The target was a bacteriocin immunity protein from Lactobacillaceae, or possibly one domain of it, and the binder was a nanobody directed at a largely helical site.

Target sequence: MTTSIQSIQVILAKMQAALDDPAVADRPELTHLLQQQRGRLNSGDYGTELRHLQGLLSRYALTHAFDVPSSVQRLNVELIRQLRGFDVLLATQR

Starting nanobody: QVQLQESGGGLVQAGGSLRLSCAASGRTVRLYDMGWFRQAPGKEREFVAAVLLLQGSTYNADSVKGRFTISRDNAKNTVSLQMNSLKPEDTAVYYCAAASADEEQGTFLPYWGQGTQVTVSS

The predicted pose of the binder on its target:
Amino acid sequence: MTTSIQSIQVILAKMQAALDDPAVADRPELTHLLQQQRGRLNSGDYGTELRHLQGLLSRYALTHAFDVPSSVQRLNVELIRQLRGFDVLLATQR
Amino acid sequence: QVQLQESGGGLVQAGGSLRLSCAASGRTVRLYDMGWFRQAPGKEREFVAAVLLLQGSTYNADSVKGRFTISRDNAKNTVSLQMNSLKPEDTAVYYCAAASADEEQGTFLPYWGQGTQVTVSS
């Protein structure tokens, strides 16, 4: 299993940093998305929930002309980094 | 940096079909969320369709759902938009876009093509 307490804690910290960002506070769709998904990260398969969150952020960006606060951009960088790790693990297990 | 060039636009009668192509250079399209946007005269640029990098899934705007299909061809390094059942309301300049996930360039930073005109006559 590639998931660890430290990996999850990095994502949770970046999610909280985004929720604390005034630029995000003015955007209810982002606030609600982050709050809802924070609750899901510990309850399901981590890789699946992480990929779902990344997809939701990508859809938000696409539908808002890529006007995305930098705190959310930094969260997305870490999401992609961890998801690439999952893809490498799955390839080597085959 | 990725560079994008659209092609395939033109004049078509309502009910017709058209296929747009977006050729990428400098970087492979598999490294990006890829999308199509359009801008009609006097309106803001709006989302049309996208294919997501890590999910591999596609999404369409409600106004084109069931009529337009986005696809990615990694071997040709292109993204295409098949447009069927065209309506005069689809008349616009269509833009290809790539959204980087590169840590150094930042995420959700779009790279735009030059645009291709699609005109649907009634």

The site comprised two helical stretches of the target, Arg51 to Thr63 and Gln73 to Arg84, and an intervening loop bearing Phe66. Residues were numbered sequentially along each chain, not by an antibody scheme. All structures and changes in binding were computational predictions, not measurements. Each mutant was built on the incumbent, the best design so far, and its mutations were kept only if it did better.

Y32I+A99Y outperformed the starting design in silico and became the incumbent. In CDR1, Tyr32 had lacked a steady partner, whereas Ile32 rested against target Ile80. In CDR3, Tyr99 kept alanine's contact with target Phe66 and added a hydrogen bond to target Ser58. Both pairings made chemical sense, but they arrived together and the pose shifted, so neither could take the credit.

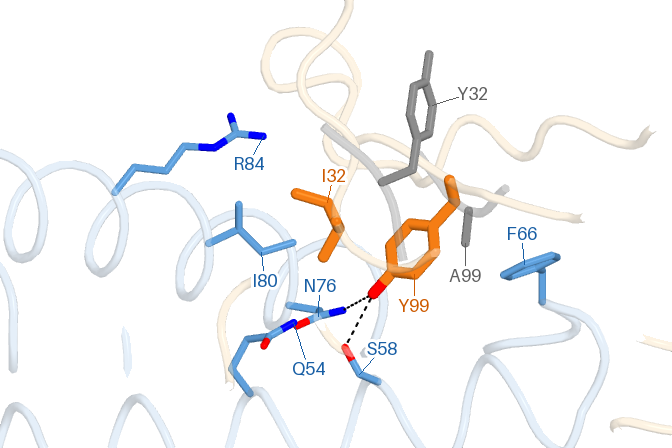
Y32I+A99Y near target Ser58, Phe66 and Ile80, with old side chains gray, new ones orange and target residues blue. These views use one predicted model apiece and draw its polar contacts as dashes; the description keeps to bonds found in a majority of the models.

Y59S+G106R underperformed the incumbent in silico. In CDR2, serine gave up most of tyrosine's packing against target Arg59 and Thr63. In CDR3, Arg106 touched target Arg74 but lost glycine's backbone hydrogen bond to it, and brought a positive charge near target Lys14. Lost contacts or repulsion could have been responsible.

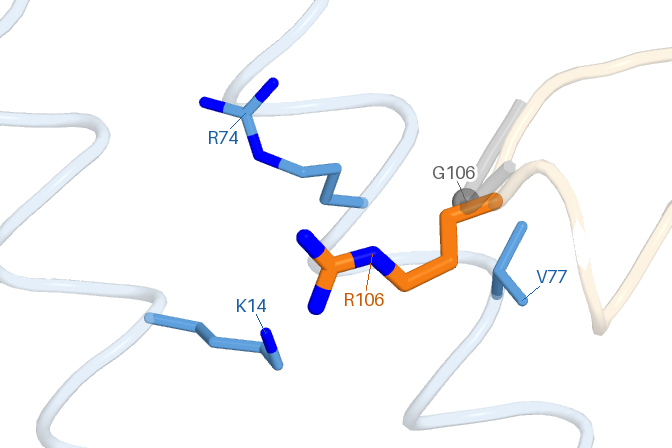
G106R with target Lys14, Arg74 and Val77.

L54N+A101L underperformed by a wide computed margin. Leu54 in CDR2 had lain against target Gln54 and Ile80, its backbone hydrogen-bonded to target Arg51; asparagine held no steady contact. Leu101 in CDR3 added target Ile80 to an existing contact with target Val77, so position 54 was the likelier cause.

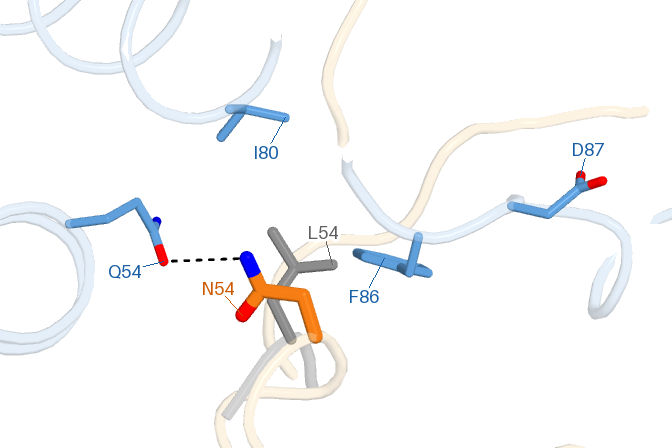
L54N with target Gln54, Ile80, Phe86 and Asp87.

R30N roughly matched the incumbent in silico and was set aside. Arg30 in CDR1 had pressed against target Arg84 despite their like charges, and Asn30 made a backbone hydrogen bond there instead. Any relief may have been offset by lost packing, including that of binder Leu52 on target Leu62.

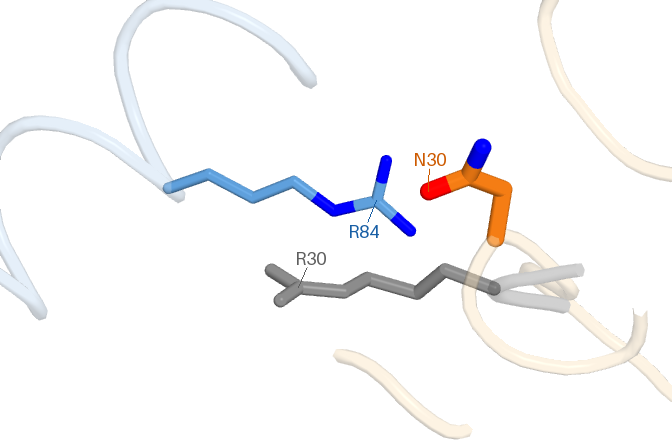
R30N beside target Arg84.

With D33N+L54H, the nanobody greatly underperformed in silico. Asp33 in CDR1 had hydrogen-bonded to target Ser58 and contacted target Leu62, but asparagine only grazed the surface. His54 exchanged all of leucine's partners for target Asp87, and the pose moved. Two footholds were disturbed at once, so their costs could not be separated.

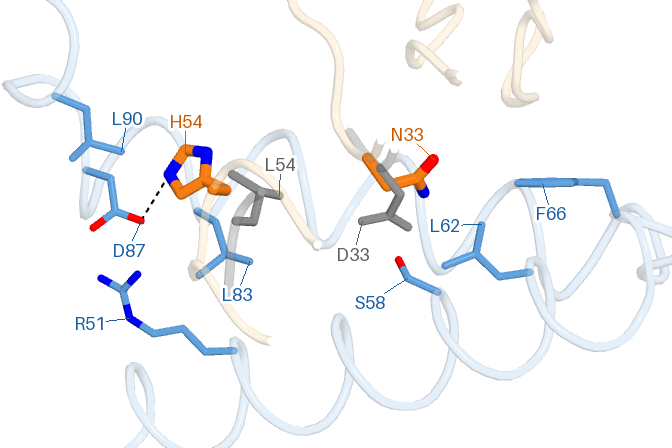
D33N+L54H with target Arg51, Ser58, Leu62 and Asp87.

A101L alone made little difference in silico. The larger side chain traded target Val77 for target Ile80, apparently one hydrophobic contact for another. This neutrality strengthened the inference that L54N had caused the earlier loss.

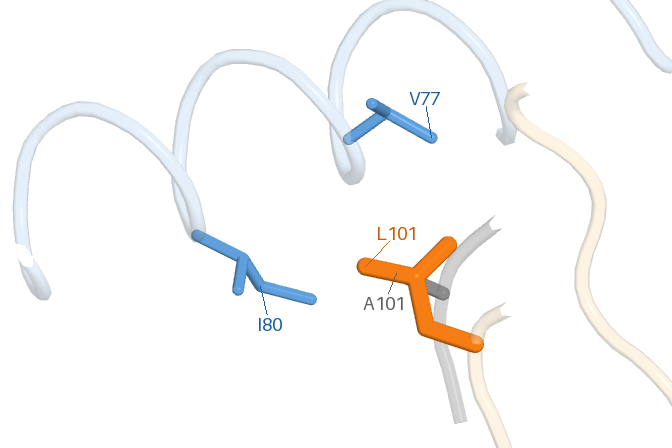
A101L with target Val77 and Ile80.

A50W+F108L underperformed heavily in the model. Trp50 in CDR2 reached only target Leu62, as alanine had, and its bulk may have driven the accompanying shift in pose. In CDR3, Leu108 retained a backbone hydrogen bond to target Gln73 but lost phenylalanine's packing against target Ala61, Val68, Gln73, Asn76 and Val77.

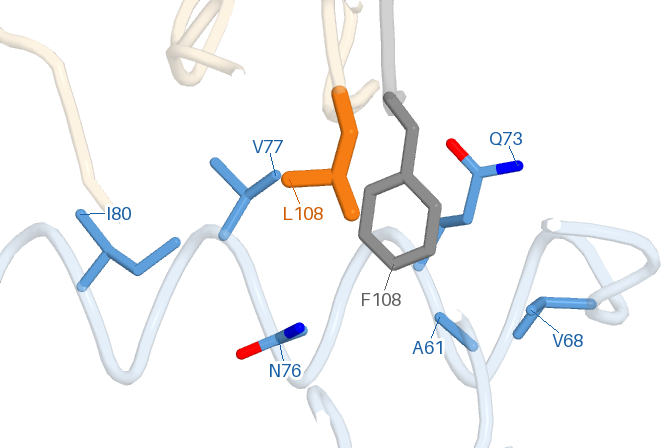
F108L among target Ala61, Val68, Gln73, Asn76 and Val77.

A98P+F108L also fell far short of the incumbent in silico. The mutant could not be placed reliably on the target, so its contacts offered no explanation. Binder Ala98 had only brushed target Phe66, and proline may have distorted the base of CDR3, but that was conjecture.

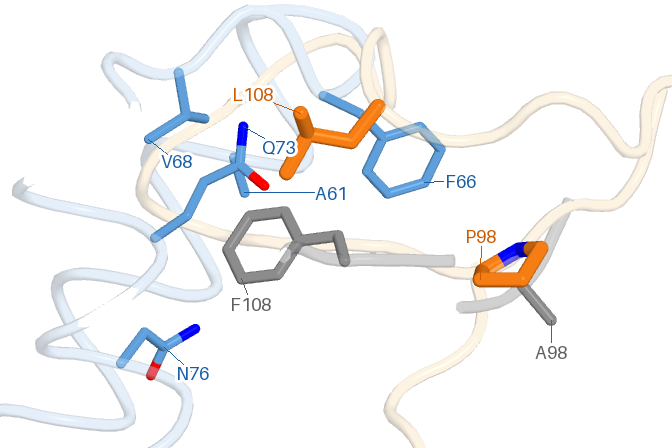
A98P+F108L laid onto the earlier design's pose, with target Ala61, Phe66 and Gln73.

E103F+F108L outperformed the incumbent in silico, and both mutations were carried forward. Glu103 in CDR3 had touched target Val77 and Arg81 and formed a salt bridge with target Arg84. Phenylalanine gave up the bridge, kept the packing and added target Ile80, while Leu108 again held only its backbone hydrogen bond. Covering this hydrophobic patch was plausibly worth more than an exposed ion pair, although E103F was never tested alone. F108L was evidently tolerable here, which cast suspicion on its earlier companions, A50W and A98P.

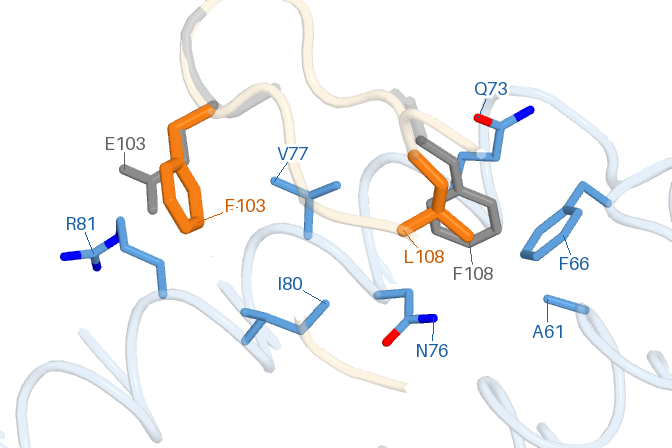
E103F+F108L with target Gln73, Val77, Ile80 and Arg81.

Q55Y+P110A underperformed the new incumbent in silico. Gln55 in CDR2 had hydrogen-bonded to target Gln54 and the backbone of target Arg51; tyrosine merely leaned on that arginine. Neighboring binder Leu54 also lost its hold on target Arg51, Gln54 and Ile80. Ala110 in CDR3 still met target Phe66, as proline had, suggesting that the trouble lay in CDR2.

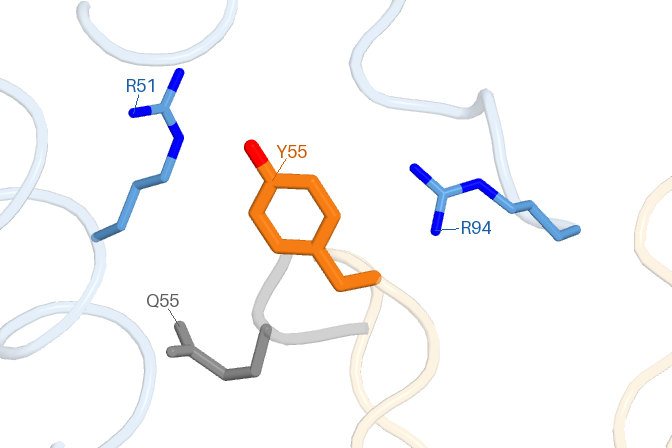
Q55Y with target Arg51 and Arg94, the old binder laid onto the new pose.

A50L+Y99L likewise underperformed in the calculations. Leu50 reached target Arg59 as well as Leu62, but binder Phe47 lost its contact with the latter, possibly through crowding. Leu99 stayed against target Phe66 but lacked tyrosine's hydrogen bond to target Ser58.

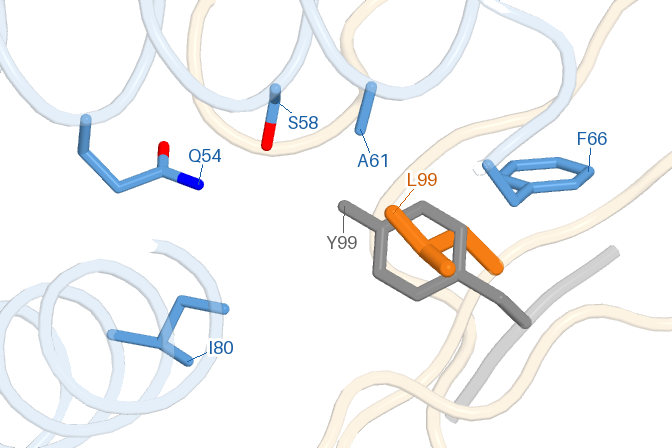
Y99L with target Ser58, Ala61 and Phe66.

Y59D+L108H came out about level in silico. Aspartate surrendered most of tyrosine's contact with target Arg59 and Thr63. Histidine kept the backbone bond at position 108, gained packing against target Val68 and Gln73, and hydrogen-bonded to target Asn76. A loss on one helix may have canceled a gain on the other.

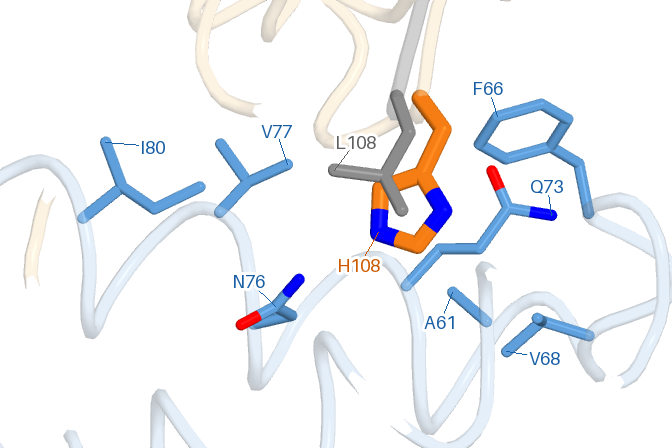
L108H with target Val68, Gln73 and Asn76.

For L52I+Y59F, the computed result was another near tie. In CDR2, Ile52 met target Gly55 and Ser58 where leucine had met target Arg59. Phe59 preserved tyrosine's contacts and added target Leu62, suggesting that the hydroxyl was dispensable. Against this, binder Leu54 and Gln55 lost hydrogen bonds to target Arg51 and Gln54, respectively.

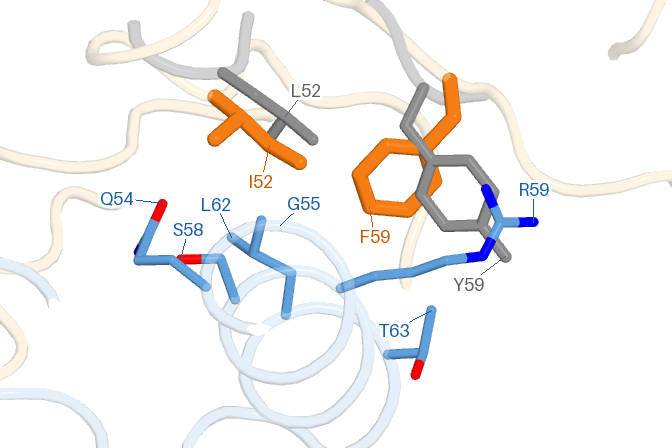
L52I+Y59F with target Gly55, Ser58, Arg59, Leu62 and Thr63.

L54N+L108W underperformed severely in silico. Tryptophan added broad packing against target Ala61, Val68, Gln73 and Asn76, and asparagine hydrogen-bonded to target Arg51 and Gln54. However, Leu54's hydrophobic contacts with target Ile80 and Leu83 disappeared, as did binder Gln55's bond to target Gln54. The short, polar asparagine was again the suspect, though a cost from tryptophan could not be excluded.

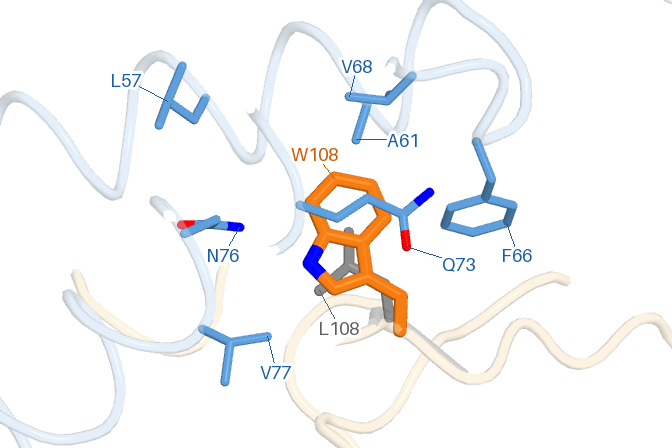
L108W with target Ala61, Val68, Gln73 and Asn76.

Y99L alone performed on a par with the incumbent in silico. Leucine maintained contact with target Phe66 without bonding to target Ser58, so that hydrogen bond seemed to matter little. The result pointed to A50L as the likelier liability in A50L+Y99L.

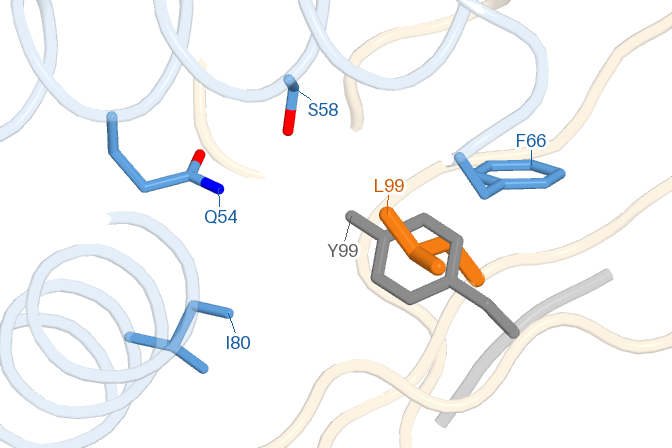
Y99L with target Gln54, Ser58, Phe66 and Ile80.

R30N, tried on this incumbent, outperformed it in silico and was retained. Arg30 had by now been only skimming target Arg84, whereas neutral Asn30 hydrogen-bonded to it. Binder Phe37 and Ala97 also gained contact with target Phe66, though some contacts elsewhere lapsed. The same mutation had been neutral earlier, perhaps because arginine then had packing to lose.

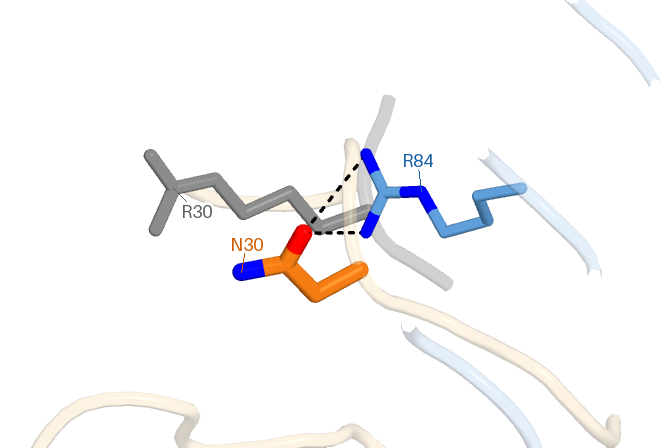
R30N and target Arg84.

L54E left computed performance essentially unchanged and was not kept. Glutamate preserved leucine's backbone bond to target Arg51 and its packing against target Gln54 and Ile80, probably because its side chain reached farther than asparagine's. It also formed a salt bridge with target Arg84, but binder Asn30 and Phe103 lost their contacts with that residue, in what looked like an even exchange.

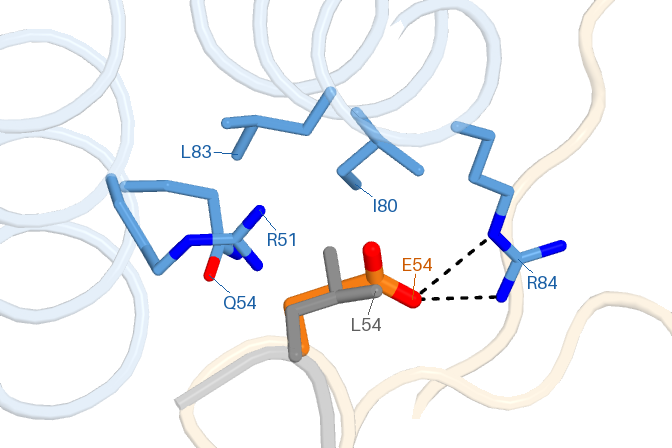
L54E with target Arg51, Gln54, Ile80 and Arg84.

The best design therefore carried R30N+Y32I+A99Y+E103F+F108L. It far outperformed the starting nanobody in silico, and its interface was predicted with confidence.

Final sequence: QVQLQESGGGLVQAGGSLRLSCAASGRTVNLIDMGWFRQAPGKEREFVAAVLLLQGSTYNADSVKGRFTISRDNAKNTVSLQMNSLKPEDTAVYYCAAYSADFEQGTLLPYWGQGTQVTVSS

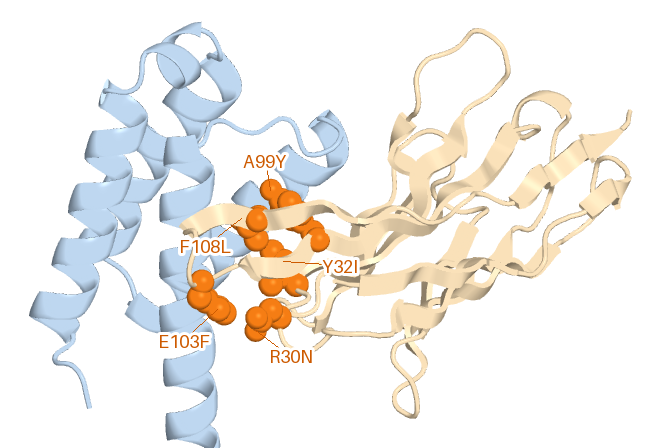
The final complex, with the target pale blue, the nanobody pale orange and side chains that differ from the start as orange spheres.

The predictions favored a binder that covered two hydrophobic patches. Around target Leu62 and Phe66, this meant framework Phe37, Phe47 and Trp112, together with a small residue at binder position 50, tyrosine or leucine at 99, and Pro110. Around target Val77 and Ile80, the favored designs had isoleucine at binder position 32, phenylalanine at 103, and a side chain at 54 able to reach the patch, either leucine or glutamate. Polar binder residues supplied the surrounding hydrogen bonds: Asn30 to target Arg84, Asp33 to target Ser58, and Gln55 to target Arg51 and Gln54. An aromatic ring at binder position 59 best maintained packing there, while 108 accommodated phenylalanine, leucine or histidine, each with a backbone bond to target Gln73.

The predictions disfavored mutants with asparagine or histidine at 54, bulk at 50, proline at 98, arginine at 106 near target Lys14, or replacements that broke the hydrogen bonds at 33 and 55. Each of these cautions was inferred from paired mutations.